# Substitutions in a minibinder against a GreA/GreB C-terminal domain-containing protein

The starting design is an 81-residue, three-helix minibinder against a transcription elongation factor GreA/GreB C-terminal domain-containing protein from Alphaproteobacteria. Its first and third helices lie against the target's helical N-terminal region, while its first loop and second helix reach a neighbouring patch. All structures and outcomes here come from computation, and none has been measured in an experiment.

Target sequence: MTHIHPDLLEDAQQRFGELHNVREVMTKRESGAISLGRLYAYVQGAQDDAVQDILGRDLKVRRVYRSLLQKSALVHMPQALAASTQDYPERHADGCHIRLQASRAQSDQLYLIVEMSDQRRDMPQSLHLFGPDETMVRVALPAARNGVIQTIIERNSDAARLLGEPKTEIFLR

Starting design: SEEEVKELIRAIIKELKFWIEIIKKFNSEEAVDYLFSFTKVVDKLKKLLEDSEGLEEALREFLKMYKKMMKLKKIIKKEEQ

This is the structural model for those sequences.
Amino acid sequence: MTHIHPDLLEDAQQRFGELHNVREVMTKRESGAISLGRLYAYVQGAQDDAVQDILGRDLKVRRVYRSLLQKSALVHMPQALAASTQDYPERHADGCHIRLQASRAQSDQLYLIVEMSDQRRDMPQSLHLFGPDETMVRVALPAARNGVIQTIIERNSDAARLLGEPKTEIFLR
Amino acid sequence: SEEEVKELIRAIIKELKFWIEIIKKFNSEEAVDYLFSFTKVVDKLKKLLEDSEGLEEALREFLKMYKKMMKLKKIIKKEEQ
């Protein structure tokens, strides 16, 4: 027979009852802004134009979104404090390497290359960029091949600009 | 009895899942912390419920989570003002 201290059981029963009794009041609490549930779905890949638009305009919402990524991202590459001398700095963290490579065939395109050294890990499906100019960009990533994800981005895109900026913070999810 | 304790823990799990849905209606950095904390506790309670020797630990985990919920209650009350 499991020995449960009587005071512990009584305390748990009482606290449970208190939680249950306040449910209705708590159910009516919500912000007038985009909800956490909606933001988290966007982190996970949902299409949501309203979320995309507000992330570009509202610092509070962007901070919440960033917090969701901090809790759930597979890889986080924080801002570099020192400037890079490269046009497209390479980034390394937590067994992940991100780089851009010019396309030999198309001058207006770059290859975005994400390499994961441990191929047994979950592979990221999206790249999230937070620039110092408050720009946020989400890039969908294709399936990895031998631990390498490769996709094309436009040289003149916000994604390319942010990847070239050393102060850009990067999350892989 | 042991079964009565298990039934209480099952009810606690259901209640915490309901609170996770409440938390999702907010959009603050504090709510992010609560969302992930509550999710971890639910998962741990489910595992502890599978083992009769884990029942005391399950109750202690719930009570520790309850203290965090009191802080959440204060935050919600301030937003009314």

Binder Leu8, Ile12 and Phe62 gather around target Phe16, and binder Val32 rests against target Leu36 and Leu68. Binder residues 24 and 26 form backbone hydrogen bonds with target Leu36. Every substitution is in the binder, and each mutant is made from the running best and compared with it.

1. Leu55Phe ranks about the same, so the starting design stays. Both side chains only graze target Ile4, which suggests that the larger ring finds little extra surface to cover.

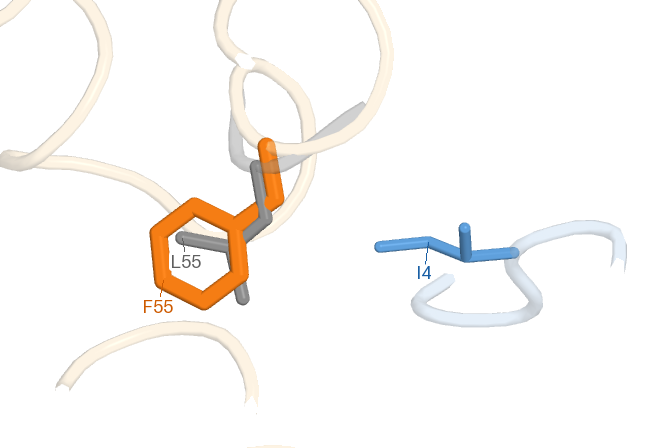
Leu55Phe beside target Ile4, with the old side chain in gray, the new one in orange and the target residue in blue. Dashes in these pictures mark polar contacts in a single prediction; the text counts only contacts that most of the models share.

2. Glu80Gln ranks better and becomes the running best. Near the end of helix 3, the glutamate forms a salt bridge with target Arg29, whereas the neutral glutamine just brushes target Val25, Lys28 and Arg29. Binder Lys73 gains contact with target Val22. The salt bridge appears dispensable, though the contacts do not clearly explain the gain.

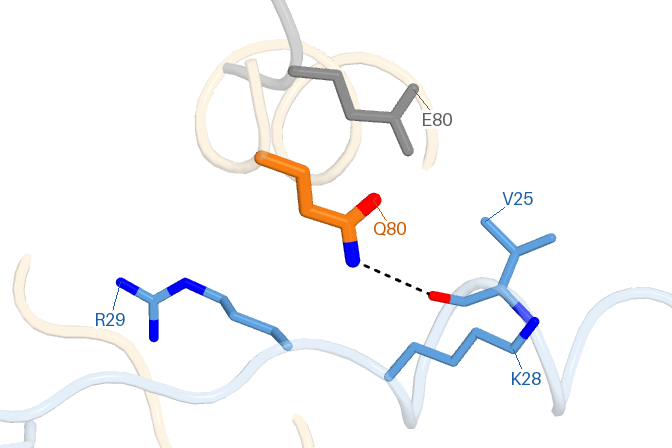
Glu80Gln with target Val25, Lys28 and Arg29.

3. With Phe36Ile + Tyr66Leu, the modelled interface deteriorates sharply, and the pair is dropped. In helix 2, isoleucine still meets target Tyr40 and Lys71 but trades Ser72 for Leu68. In helix 3, leucine keeps target Arg15 but loses the tyrosine's contact with target Leu19 and, lacking a hydroxyl, its hydrogen bond to target Glu18. The reach of one or both aromatic side chains probably matters.

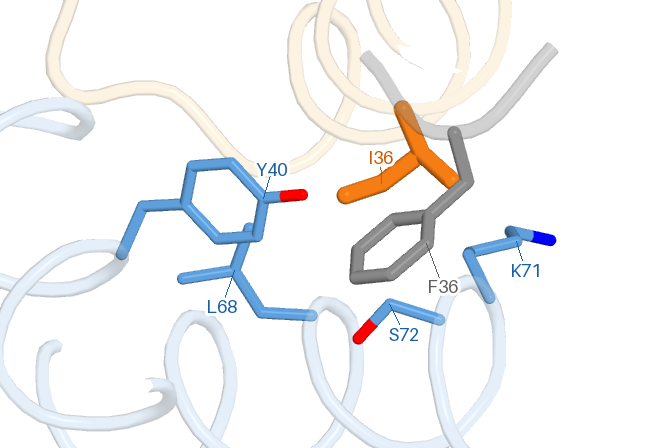
Phe36Ile with target Tyr40, Leu68, Lys71 and Ser72.

4. Lys25Ser + Lys73Ala is predicted to boost binding, and both are carried forward. At the end of helix 1, Lys25 hydrogen-bonds to target Arg29 through its own backbone. The serine instead bonds to that residue's backbone and lies against target Lys28. In helix 3, Ala73 gives up most of the lysine's contact with target Val22 and Met26, while binder Met70 settles against target Leu19 and Val22. Shorter side chains may allow a closer fit, but neither substitution can be credited alone.

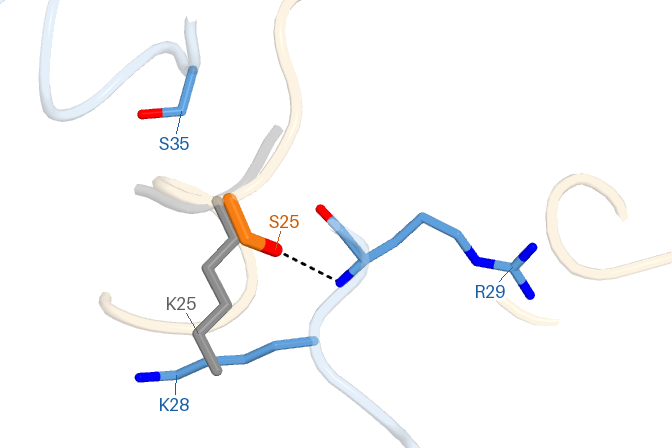
Lys25Ser with target Lys28, Arg29 and Ser35.

5. Leu8Ala + Val32Arg ranks far lower and is discarded. In the running best, Leu8 of helix 1 covers target Ala12, Gln13 and Phe16, and Val32 of helix 2 fits against target Leu36, Ser67 and Leu68. The mutant cannot be placed reliably on the target. Plausibly, alanine strips packing from one largely hydrophobic patch while arginine forces bulk and charge into the other.

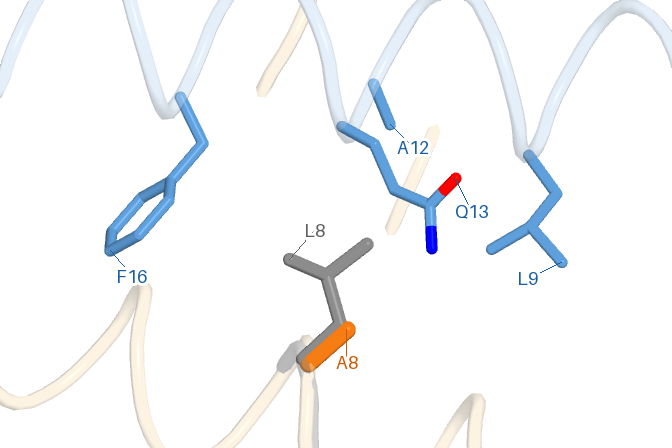
Leu8Ala overlaid on the earlier design's pose, with target Leu9, Ala12, Gln13 and Phe16.

6. Ser25Glu + Ser52Phe is far inferior by the score, so both serines stay. Ser25 hydrogen-bonds to the backbone of target Arg29, while Ser52 in helix 3 only skims target Thr2. The mutant has no dependable modelled position, leaving its contacts unknown. A carboxylate may suit the target backbone poorly, or the phenyl ring may be hard to accommodate.

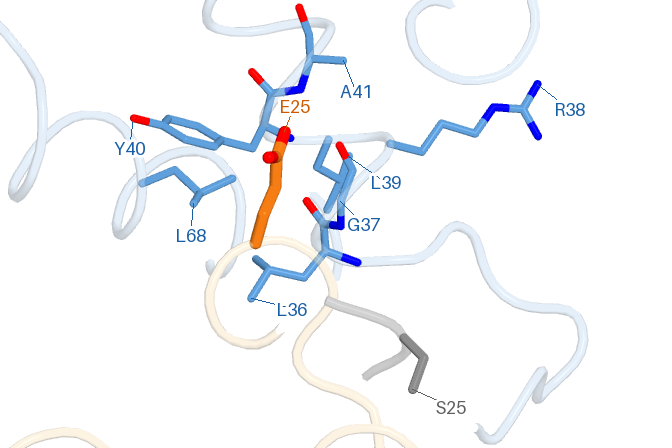
Ser25Glu overlaid on the earlier design's pose, with target Leu36 through Ala41 and Leu68.

7. Glu15Asp + Glu53Leu leaves the ranking essentially unchanged and is not kept. In helix 1, the shorter aspartate preserves the contacts with target Phe16 and His20 and the salt bridge to target Arg23, and adds a hydrogen bond to that histidine. In helix 3, Leu53 reaches target Met1, where the glutamate has no consistent partner. Either acid seems to serve at position 15.

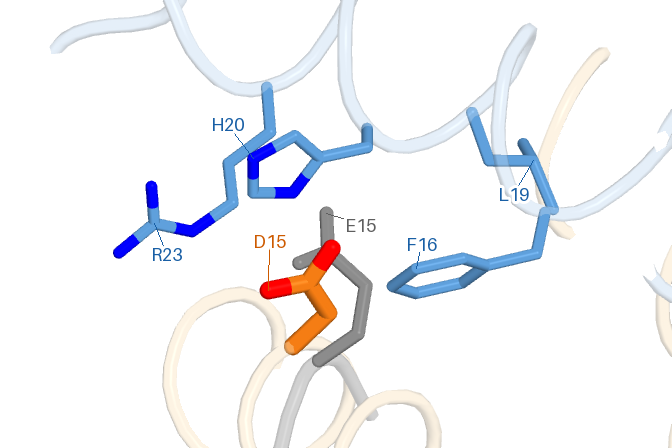
Glu15Asp with target Phe16, Leu19, His20 and Arg23.

8. Phe26Gln is predicted to diminish binding greatly and is rejected. This loop phenylalanine leans on target Arg29 while its backbone pairs with that of target Leu36. With glutamine, the binder's placement becomes uncertain. In this design, the ring may help hold the loop in position for the backbone pairing.

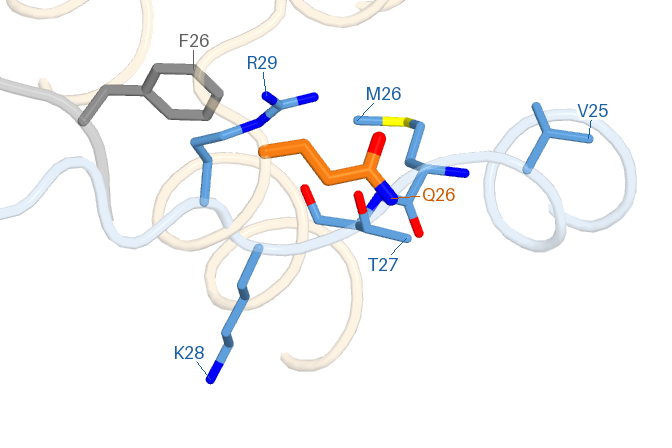
Phe26Gln overlaid on the earlier design's pose, with target Val25 through Arg29.

9. Ser25Lys + Asn27Trp ranks much worse, and the running best stands. Lysine loses the serine's contacts with target Lys28 and Arg29 and only grazes target Ser31 and Ser35. In the loop, the asparagine lies against target Ser35, whereas tryptophan reaches target Val61 and Val64. Binder Val32 also loses target Leu36. Since earlier designs tolerate Lys25, the bulky indole may be displacing helix 2, though it is not tested alone.

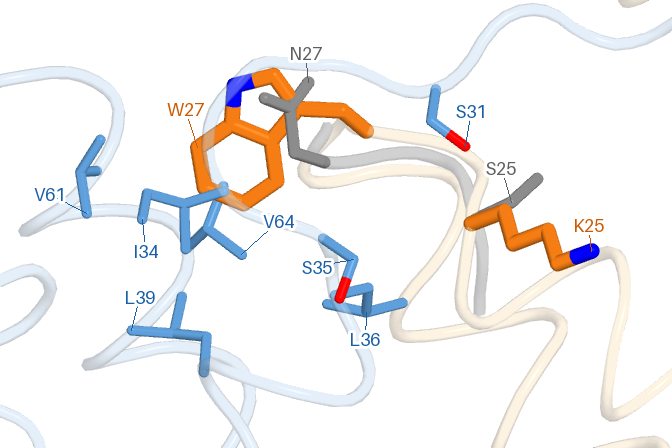
Ser25Lys + Asn27Trp with target Ser31, Ile34, Ser35, Leu36, Leu39, Val61 and Val64.

10. For Glu4Gln + Val32Ala, the modelled interface deteriorates severely, and neither is retained. Position 4 in helix 1 makes no lasting target contact with either side chain. Alanine at 32 scarcely reaches target Leu36, Ser67 and Leu68, all of which valine packs against, and binder Glu29 loses its hydrogen bond to target Ser67. Lost packing at 32 is the likelier cause.

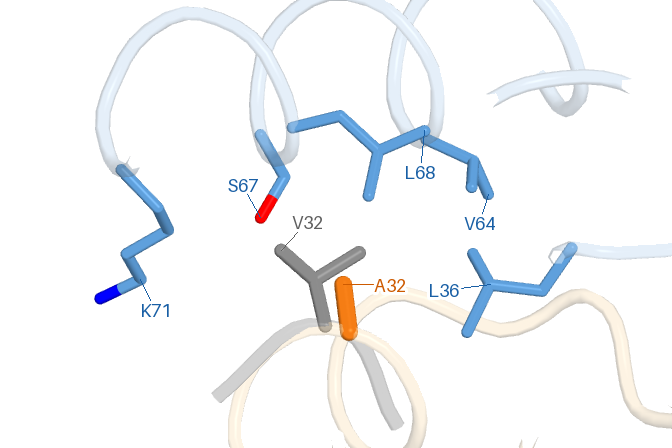
Val32Ala with target Leu36, Val64, Ser67, Leu68 and Lys71.

11. With Ile22Leu + Asn27Leu, the modelled interface improves, giving a new running best. In helix 1, Leu22 keeps the isoleucine's contact with target Met26 and adds target Lys28. Position 27 moves from target Ser35 to the hydrophobic Val64, and binder Leu35 gains target Tyr40. Leucine may reach Val64 without the crowding suspected for tryptophan, although the gain belongs to the pair.

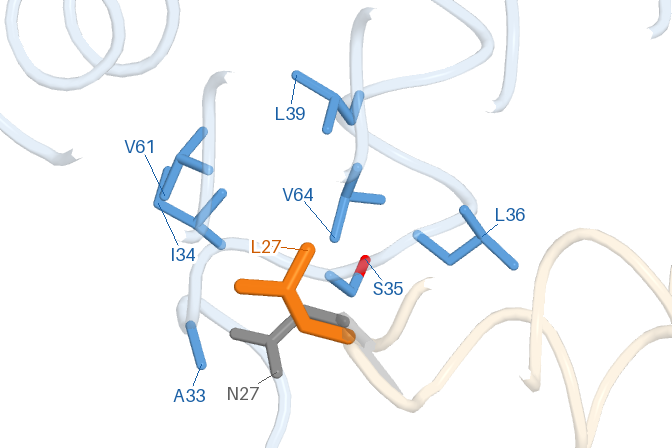
Asn27Leu with target Ala33 through Leu36, Leu39, Val61 and Val64.

12. Phe26Gln + Glu56Ala ranks about level with the running best and is not adopted. Gln26 keeps the backbone bond to target Leu36 but loses the ring's contact with target Arg29. In helix 3, Glu56 rests on target Leu8, while alanine only brushes target Ile4 and Leu8. Phe26Gln is thus tolerated here, unlike in mutant 8. The new leucines may steady the loop, or Glu56Ala may compensate.

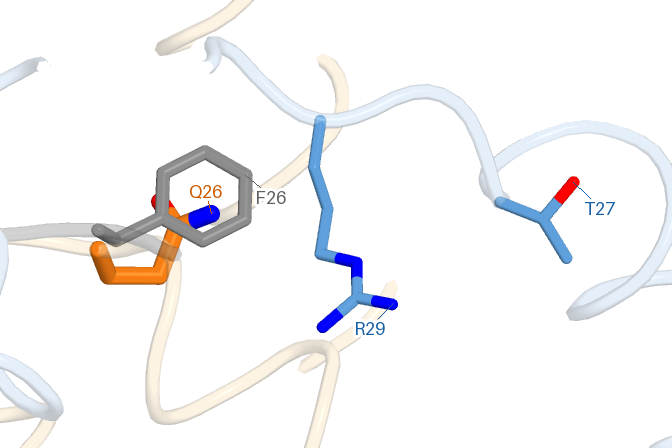
Phe26Gln with target Thr27 and Arg29.

13. Leu27His ranks lower, so leucine stays. Histidine leaves target Val64 for target Ala33 and Ser35, hydrogen-bonding to the Ala33 backbone, and binder Glu29 loses Val64 too. This single substitution suggests that a well-fitted hydrophobic contact is worth more here than an added hydrogen bond.

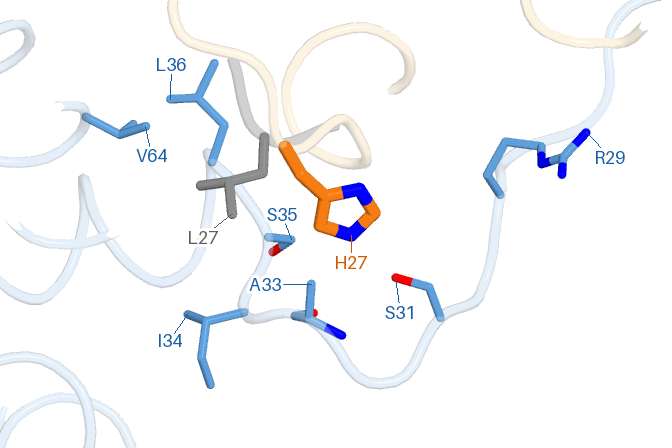
Leu27His with target Arg29, Ser31, Ala33 through Leu36, and Val64.

14. Phe62Gln + Ala73Ser is inferior by the score and is set aside. From helix 3, Phe62 packs against target Ala12, Arg15, Phe16 and Leu19, all of which glutamine meets only lightly. Position 73 contacts target Met26 as either alanine or serine. Removing the ring from a mostly nonpolar surface therefore probably explains the decline.

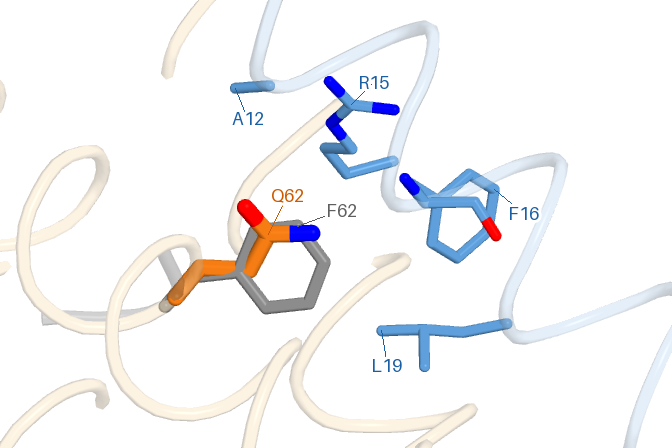
Phe62Gln with target Ala12, Arg15, Phe16 and Leu19.

15. Phe18Asp makes no clear difference to the ranking, and the running best is unchanged. In helix 1, both side chains contact target Arg23, and aspartate adds a salt bridge to it. However, binder Glu15 loses its packing against that arginine, and binder Trp19 loses target Met26. The gains and losses may cancel.

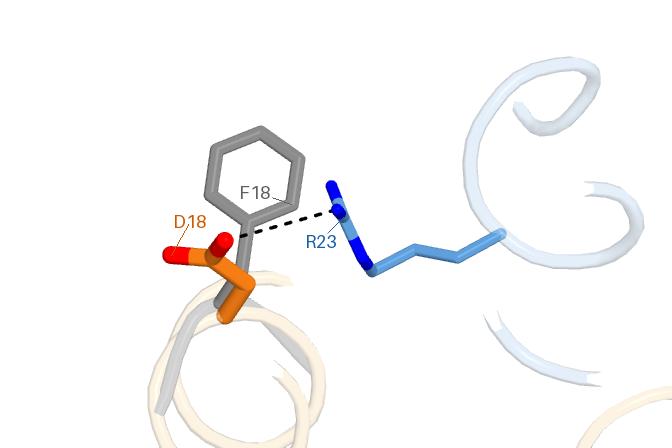
Phe18Asp with target Arg23.

The best design overall is mutant 11, which carries Ile22Leu + Lys25Ser + Asn27Leu + Lys73Ala + Glu80Gln. It ranks far higher than the start, and its interface is predicted with confidence.

Final design: SEEEVKELIRAIIKELKFWIELIKSFLSEEAVDYLFSFTKVVDKLKKLLEDSEGLEEALREFLKMYKKMMKLAKIIKKEQQ

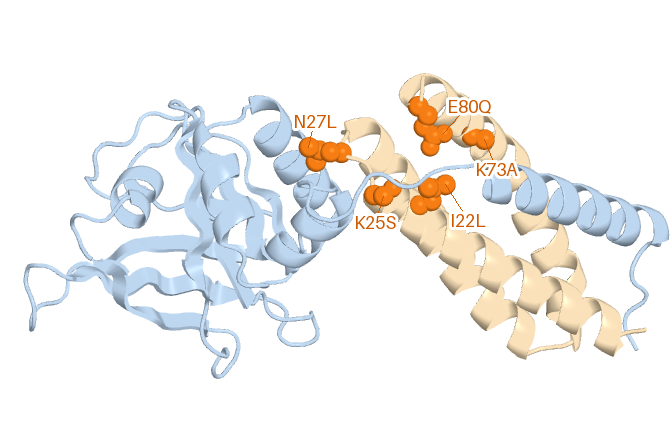
The whole final complex, with the target in pale blue, the binder in pale orange and the side chains that differ from the start as orange spheres.

The predictions favor a binder that covers two largely hydrophobic patches. Around target Ala12, Phe16 and Leu19, they favor large nonpolar side chains such as binder Leu8 and Phe62, with Tyr66 also bonding to target Glu18. Around target Leu36, Tyr40, Val64 and Leu68, they favor medium aliphatic side chains at binder positions 27 and 32 and possibly an aromatic one at 36. Except for leucine over histidine at 27, these preferences are inferred from paired substitutions.

Between the patches, the favored design keeps its backbone bonds to target Leu36 and Gly37, with binder Leu22, Ser25 and, as the safer choice, Phe26. It has an acid at 15 facing target Arg23, a small residue at 73 and a neutral glutamine at 80. The predictions argue against shrinking the hydrophobic anchors or making them polar, and probably against very bulky residues at 27 or 32. They give no reason to pursue salt bridges from positions 18 or 80.